User: The target is a MarR family transcriptional regulator from Actinomycetes.

Target sequence: MDGIGESAATAARDIRVVFSRLRRRLRDVEVRNDLTPSQTAVLTRLWKEGASSASALAGAERIRPQSMATILAALGQRGLIERTPDPEDGRRQVVSLTKAGRQRAESDRQVREEWLARELQERYSEAERRIIVDALALLERLTES

Starting minibinder sequence: SNEILRQILDRIDDREDILDLRLDEINESDGDSEEGRRTKSIIYALLDDLSAKKRRIRAAIAQ

The two are predicted to dock like this:
């Protein structure tokens, strides 16, 4: 590519791969080993964004409504979500986390963060960790408009 | 043998990486479209199936 140096091209190529692999590694951290990737994604969205509807969740996740319904049924069966009639439209259901669902999402997040911090402490020197922190600060500039 | 099972786990990890990257590409370059929603729904089902396979394989190794 004209005007693009080798280091910029390498970084552009590798950013997606490295972050995708790290996301998978974090997903594999043993928390309770009973939620699938799709169920974890929806539980996490409800934890971050609050109560929603099945259609709004399908829209936010950009998946088909029937796929979202299957995911929500599984989460409901585990006692992690509840559905109540929408007070403004009784034909609609409001989906929210139960107390167990909120506790599960927060606990899973904390366990994975602790695992990552421990790996960084054990596998890297202080100088290497500083390089990672500085690199992340540089990457954050890419997320700005 | 456990060597074979660990090789299968490695192959599943590779496939999950490809699927996760495909999800990211759909989220970044495609707008909210019917074809995108269909593809993401298929990818999530595949990831869920692979996750279940990994659990079975890990349990077999632990025996």
């Amino acid at each position: 590519m004209d005007g693009i140096g080798e280091s910029a091209a390498t970084a552009a190529r590798d950013i997606r791969v490295v972050f995708s692999r790290l996301r998978r590694r974090l997903r594999d951290v043993e928390v309770r080993n009973d939620l699938t990737p799709s169920q974890t994604a929806v539980l996490t969205r409800l934890w971050k964004e609050g109560a929603s509807s099945a259609s709004a969740l399908a829209g936010a996740e950009r998946i088909r409504p029937q796929s979202m319904a299957t995911i929500l049924a599984a989460l409901g069966q585990r006692g992690l979500i509840e559905r109540t009639p929408d007070p403004e439209d009784g034909r609609r259901q409001v989906v929210s986390l139960t107390k167990a669902g909120r506790q599960r999402a927060e606990s899973d997040r904390q366990v994975r963060e602790e695992w990552l911090a421990r790996e960084l402490q054990e596998r890297y020197s202080e100088a290497e960790r500083r390089i990672i922190v500085d690199a992340l600060a540089l990457l954050e500039r890419l997320t700005e408009s | 043998s456990n060597e074979i099972l660990r090789q299968i786990l490695d192959r599943i990890d590779d496939r999950e990486d490809i699927l996760d990257l495909r999800l990211d590409e759909i989220n970044e370059s495609d707008g909210d479209s019917e074809e995108g929603r269909r593809t993401k729904s298929i990818i999530y089902a595949l990831l869920d199936d692979l996750s279940a396979k990994k659990r079975r394989i890990r349990a077999a190794i632990a025996q």

Reply: Every structure and effect on binding here is a computed estimate, presumably reasonable but not measured.

User: Does D13->Y + Y44->L make the binder less effective at binding the target?

Reply: Yes, it is predicted to be far less effective. Binder D13 forms a salt bridge with target R24, while binder Y44 rests against target S38, A41 and I63 and hydrogen bonds to E61. The replacements remove the charge and the aromatic hydroxyl behind those bonds. The variant has no reliable pose, and either mutation could be responsible. The starting sequence remains the working design.

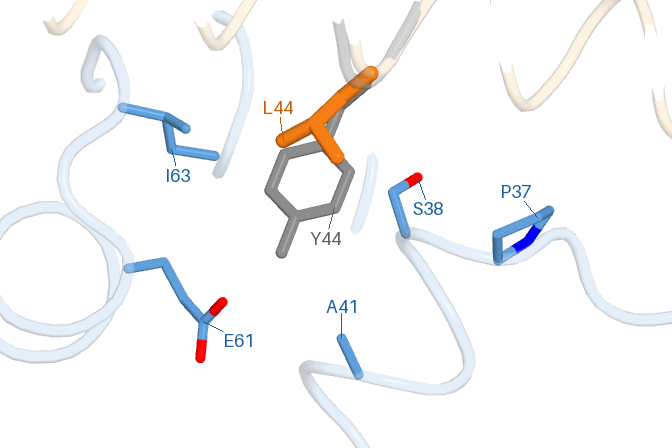
Y44->L near target P37, S38, A41, E61 and I63, with the old side chain gray, the new one orange and target residues blue. Throughout, dashed lines are the polar contacts of just the one model drawn; some don't hold up in repeat predictions, and the text doesn't count them.

User: Does D17->E + D48->E disrupt association with the target?

Reply: Yes, predicted association is severely disrupted, with no trustworthy placement. Binder D17 pairs with target R21 and R24, and binder D48 hydrogen bonds to target T36 and S38, including the S38 backbone. Glutamate keeps the charge but adds a carbon, suggesting that reach matters at one or both sites.

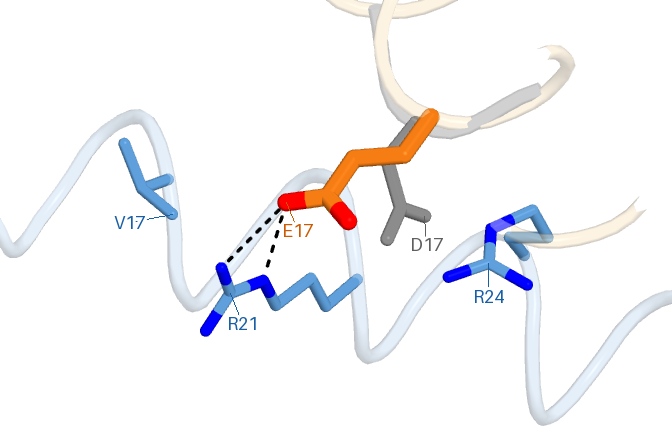
D17->E beside target V17, R21 and R24.

User: Characterise the binding outcome of D20->L.

Reply: Greatly impaired binding is predicted. Binder D20, on the first helix, forms a salt bridge with target R27. Leucine is similar in size but cannot pair with that charge, which may explain why this mutation alone leaves the complex without a convincing pose.

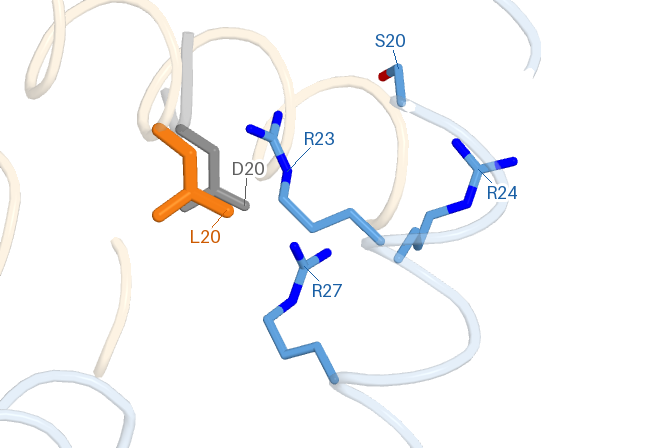
D20->L among target S20, R23, R24 and R27.

User: What would you expect from D17->L + R37->K + D48->E?

Reply: Expect much weaker binding. Binder D17 gives up the charge that pairs with target R21 and R24, and binder D48 is again lengthened beside target T36 and S38. Binder R37 lies against target R62 and I63 and bonds to the I63 backbone, which lysine may not reproduce. No dependable pose emerges, and the three effects cannot be separated.

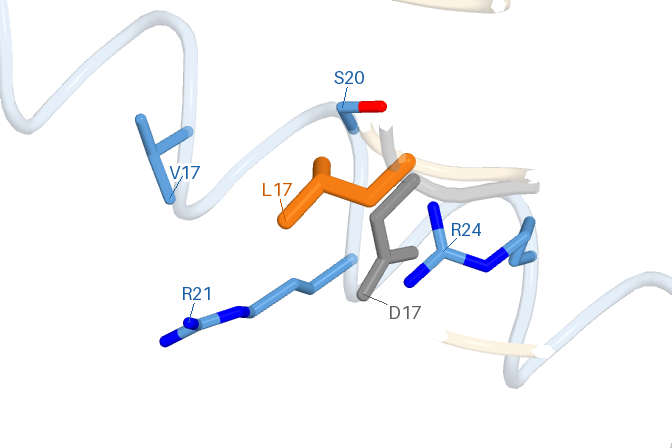
D17->L beside target V17, S20, R21 and R24.

User: Is L23->K + G31->D + Y44->I a favourable change for binding?

Reply: Yes, it is predicted to be favourable, and this variant becomes the working design. Binder I44 still meets target S38 and I63 but loses the tyrosine's contacts with A41 and E61. Binder L23 has no steady partner, and its replacement lysine sits near the like charge of target R27. Binder loop position 31 only grazes target R62, before and after. These contacts do not readily explain the gain.

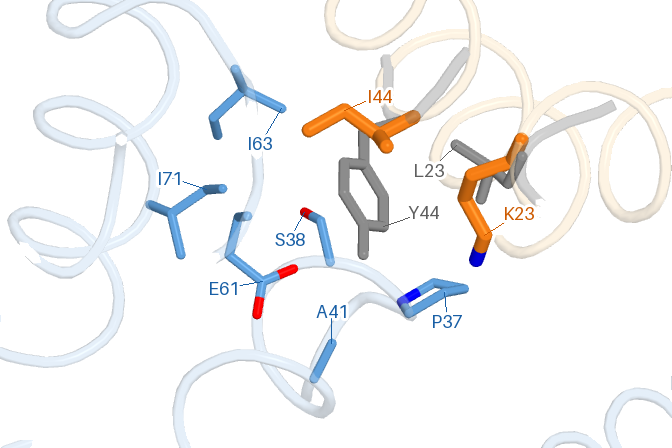
Y44->I + L23->K, shown with target P37, S38, A41, E61 and I63.

User: Does L21->W + S41->N make the binder less effective?

Reply: Yes, far less effective in the prediction, with no settled pose. Binder L21 nestles against target R16, V17 and S20, while binder S41 hydrogen bonds to target S67 and the R64 backbone. Both replacements are larger, so crowding at either site is plausible.

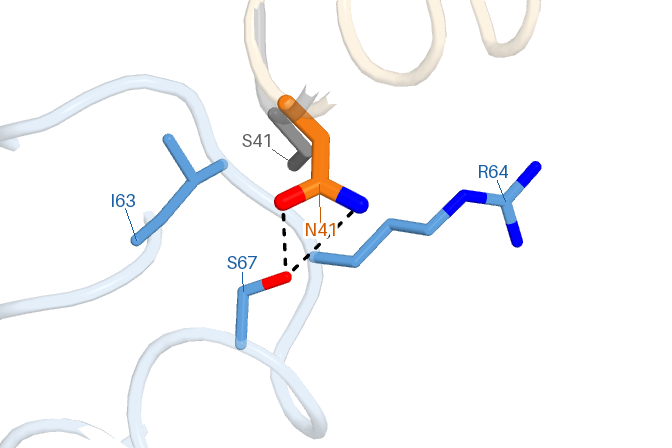
S41->N near target I63, R64 and S67.

User: Does R37->D disrupt association?

Reply: Yes, modelled association is weakened. Binder D37 still touches target R62 and I63, but cannot donate the arginine's hydrogen bond to the I63 backbone. Target R62 gains backbone hydrogen bonds with binder N27 and D31 and a salt bridge with binder D32, yet these apparently do not make up for losing the long side chain.

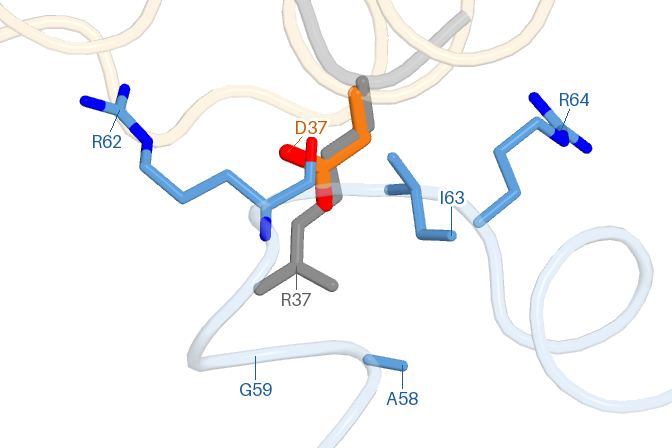
R37->D beside target G59, R62, I63 and R64.

User: Characterise the outcome of E16->P + D17->P + E25->D.

Reply: Predicted binding is severely impaired, and the binder cannot be placed reliably. Binder E16 and D17 both lean on target R24, and D17 forms salt bridges with target R21 and R24. Consecutive prolines remove those acids and probably distort the first helix, since proline cannot donate a backbone hydrogen bond. Binder E25 only brushes target R16, though its share is not isolated.

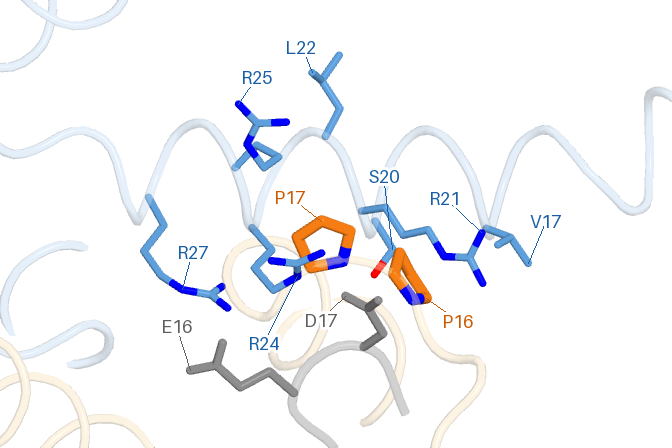
D17->P + E16->P, with the variant laid onto the earlier design's pose near target S20, R21, R24 and R27.

User: What would you expect from D20->F + R38->E?

Reply: Expect weaker binding, most likely. Binder E38 turns a like-charge encounter with target R64 into a salt bridge, which looks helpful. However, binder F20 merely rests on target R27, where aspartate pairs with its charge. That loss may outweigh the new bridge.

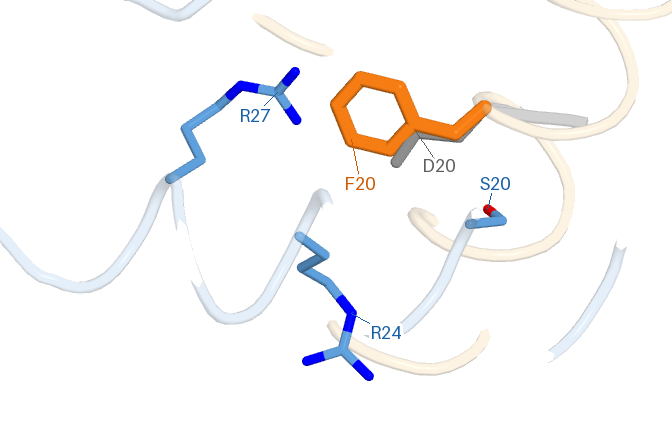
D20->F near target S20, R24 and R27.

User: Could you say whether K40->I is favourable?

Reply: It is predicted to be about neutral, so the working design keeps K40. Binder I40 retains contact with target R62 and I63 but loses the lysine's contact and backbone hydrogen bond with target E61. That bond seems to bring little net benefit here.

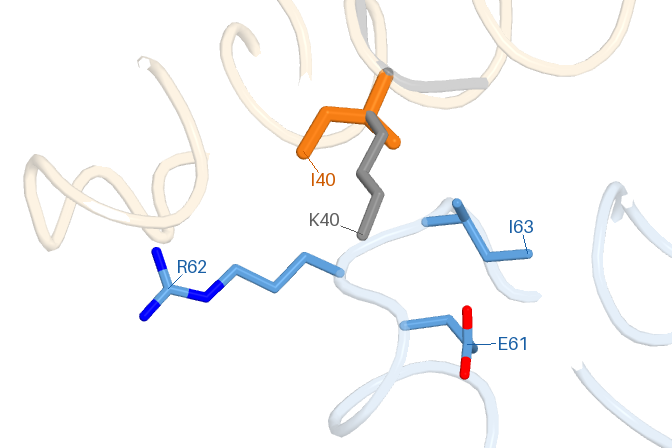
K40->I beside target E61, R62 and I63.

User: Does I44->L + D48->E render the binder less effective?

Reply: Yes, computed binding is far poorer, with no credible pose. Binder I44 fits against target S38 and I63, and binder D48 bonds to target T36 and S38 while touching P37. Both mutations preserve chemistry but alter shape. Each also appears in earlier poor variants, which hints at a tight geometric fit, though neither appears alone.

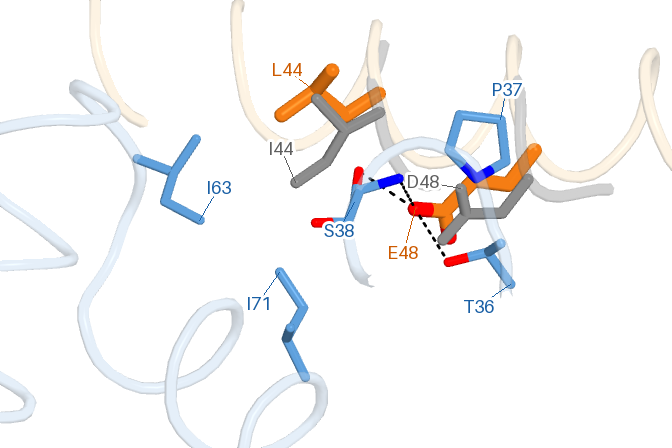
D48->E + I44->L near target T36, P37, S38 and I63.

User: Does D20->A disrupt association?

Reply: Yes, association is predicted to weaken. Binder A20 loses the salt bridge to target R27 and only skims target S20. Since both alanine and leucine do worse here, the missing carboxylate is a likelier common cause than excess bulk.

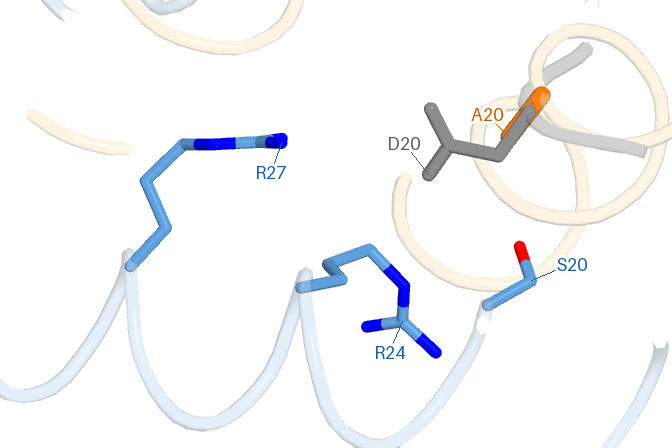
D20->A beside target S20, R24 and R27.

User: Characterise the outcome of D20->Y + D48->Y.

Reply: Impaired binding is predicted, in a different pose. Binder position 20 leaves target R27 for R102, and binder position 48 leaves target T36, P37 and S38 for A51, S52, S53, R92 and V94. The bulky rings probably cannot replace the short acids at the original site.

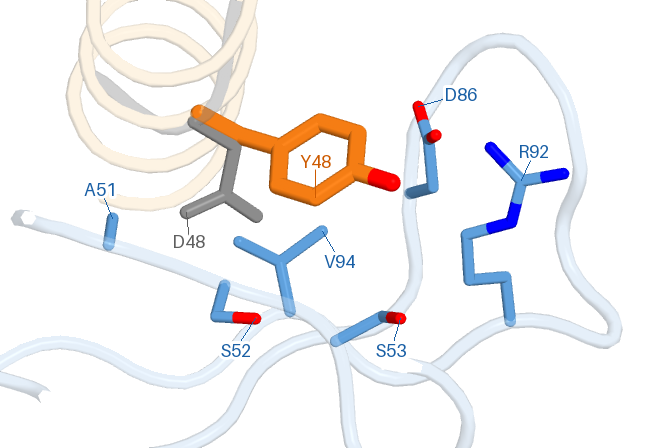
D48->Y, with the old binder laid onto the new pose near target A51, S52, S53, R92 and V94.

User: What would you expect from I44->Y?

Reply: Expect stronger binding, probably. The restored binder Y44 keeps contact with target S38 and I63, reaches A41 and hydrogen bonds to E61, while binder L47 regains target P37. A ring with a polar tip appears to suit this mixed surface. This becomes the working design, and because it differs from the start only by L23->K + G31->D, the earlier gain evidently comes from one or both of those.

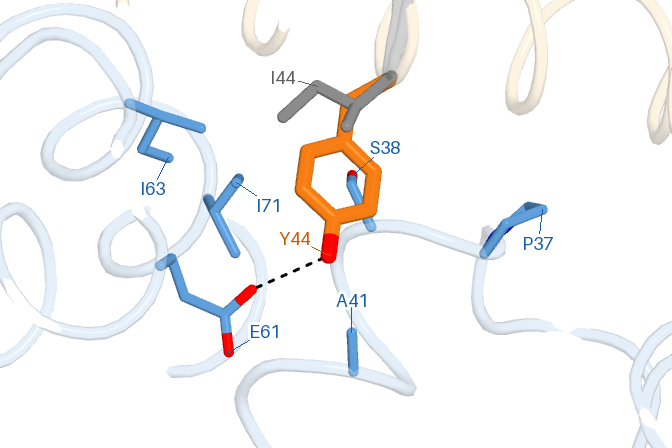
I44->Y among target P37, S38, A41, E61 and I63.

User: Is N27->I + K40->G a favourable change?

Reply: Yes, it is predicted to be highly favourable, and both mutations join the working design. Binder I27 lies against target R62, which the asparagine hardly reaches, and binder I26 now presses there too. Binder G40 gives up the lysine's bond to the target E61 backbone and most of its contact with R62 and I63. Binder K23 takes over that bond and adds a salt bridge to target E61. Glycine may make room for this stretch of the target, but neither mutation can be credited alone.

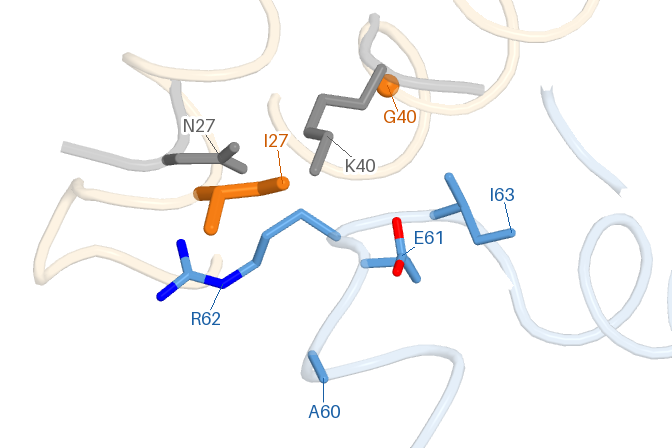
K40->G + N27->I beside target A60, E61, R62 and I63.

User: Does E28->Q + G40->W make the binder less effective?

Reply: Yes, it is modelled as far less effective, without a dependable pose. Glutamine removes the charge that binder E28 uses to pair with target R16. Tryptophan puts a large ring where binder G40 just brushes target R62 and I63. Lost attraction, crowding or both could account for it.

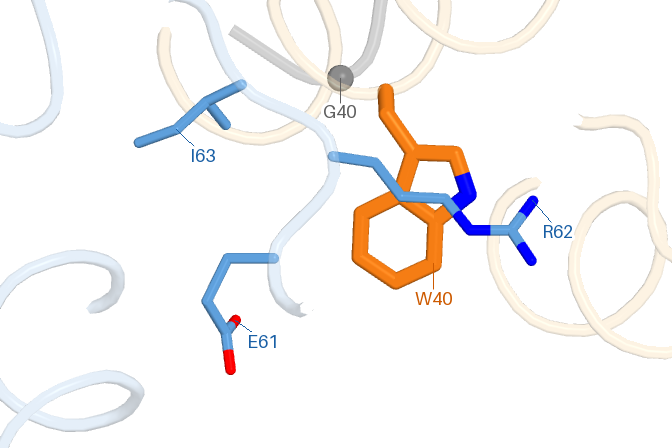
G40->W near target E61, R62 and I63.

User: Does E16->R + R37->Y + R55->S disrupt association?

Reply: Yes, predicted association is weaker. Binder Y37 keeps the arginine's contacts with target R62, I63 and R64 and adds G59. Binder R16 trades a like-charge neighbour, target D28, for another, target R27. Binder S55 loses the salt bridge to target E30 and the contact with N33. Salt bridges along the binder's first helix also rearrange, so no single cause stands out.

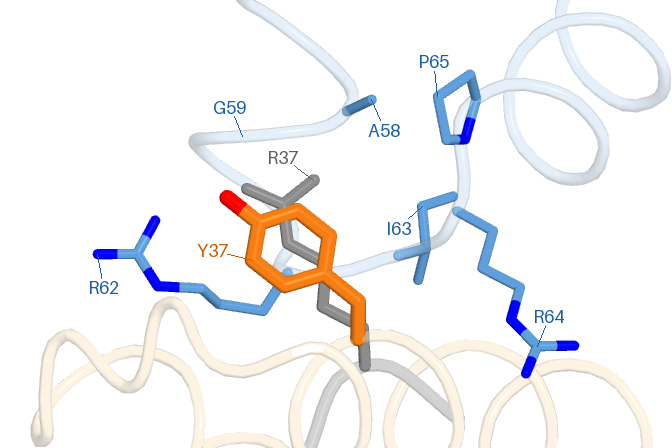
R37->Y beside target G59, R62, I63 and R64.

User: Characterise the outcome of G40->D.

Reply: Predicted binding is greatly impaired, and no reliable pose remains. Where binder G40 leaves space beside target R62 and I63, aspartate adds a side chain and a negative charge near target E61. Crowding and repulsion are both plausible, although earlier designs accommodate lysine or isoleucine here.

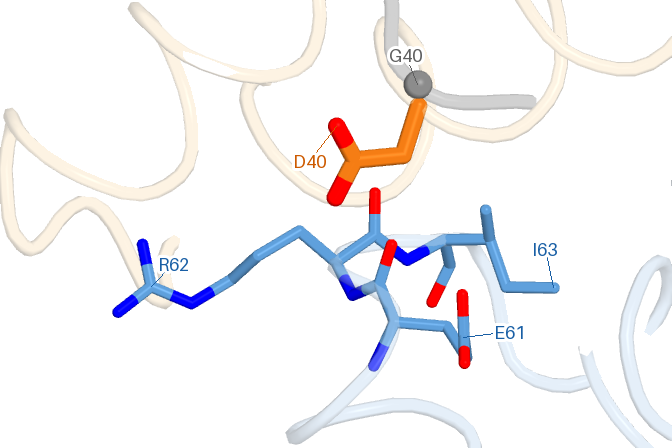
G40->D, with the variant laid onto the earlier design's pose beside target E61, R62 and I63.

User: What would you expect from G40->K + S41->T?

Reply: Expect much weaker binding. Binder K40 regains close contact with target E61, R62 and I63, forming the salt bridge and backbone hydrogen bond to E61 that binder K23 now loses. Binder T41 keeps the serine's bond to the target R64 backbone but loses the one to S67. Competition between the lysines, the added methyl group or both may be responsible.

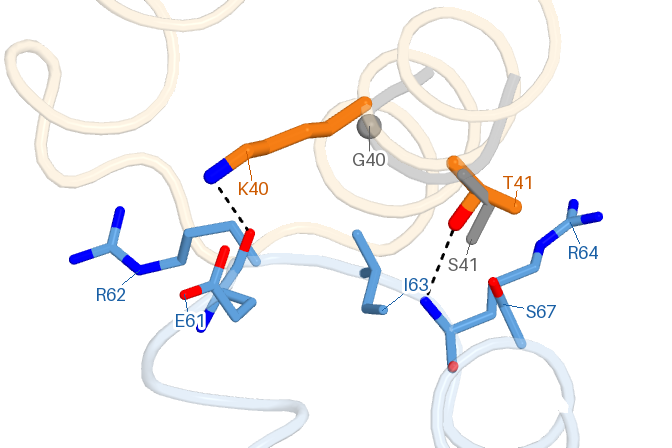
S41->T + G40->K near target E61, R62, I63, R64 and S67.

User: Which design comes out best overall?

Reply: The working design with L23->K + N27->I + G31->D + K40->G is predicted to bind far better than the start, and its interface is modelled with confidence.

Final sequence: SNEILRQILDRIDDREDILDLRKDEIIESDDDSEEGRRTGSIIYALLDDLSAKKRRIRAAIAQ

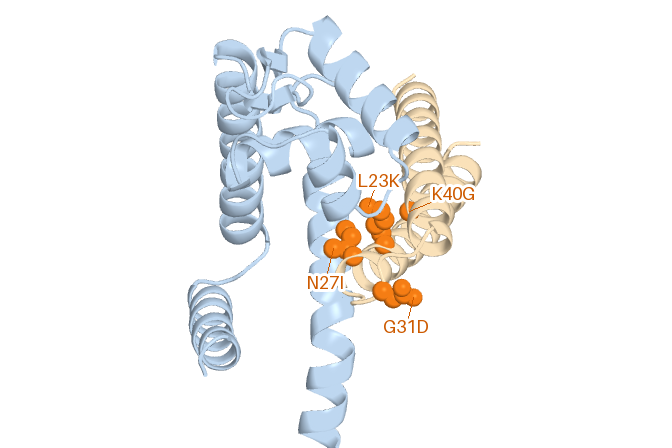
The whole final complex, with the target pale blue, the binder pale orange and side chains that differ from the start as orange spheres.

User: What does this target want from a binder?

Reply: The predictions favour acids along the binder's first helix, facing the target's arginines. Binder D13 and D17 meet target R24, binder D17 also meets target R21, and binder D20, D24 and E28 meet target R27, R23 and R16, respectively. The evidence is clearest for binder D20, where single mutations lower predicted binding.

Around target E61 to R64, they favour binder K23 for charge pairing, I27 for packing and glycine at 40, as a combination. Binder R37 does better there than aspartate, and the small hydroxyl side chain of binder S41 reaches both the target R64 backbone and S67. Further along the second helix, they favour binder Y44, with its ring on target S38, A41 and I63 and its hydroxyl at E61, and the short acid of binder D48 at target T36 and S38.

The predictions argue against removing the acid at binder position 20 or placing aspartate at 37 or 40. With less certainty, because the mutations come in groups, they also discourage prolines in the first helix, extra bulk at binder positions 21, 40 and 41, leucine at 44 and glutamate at 48.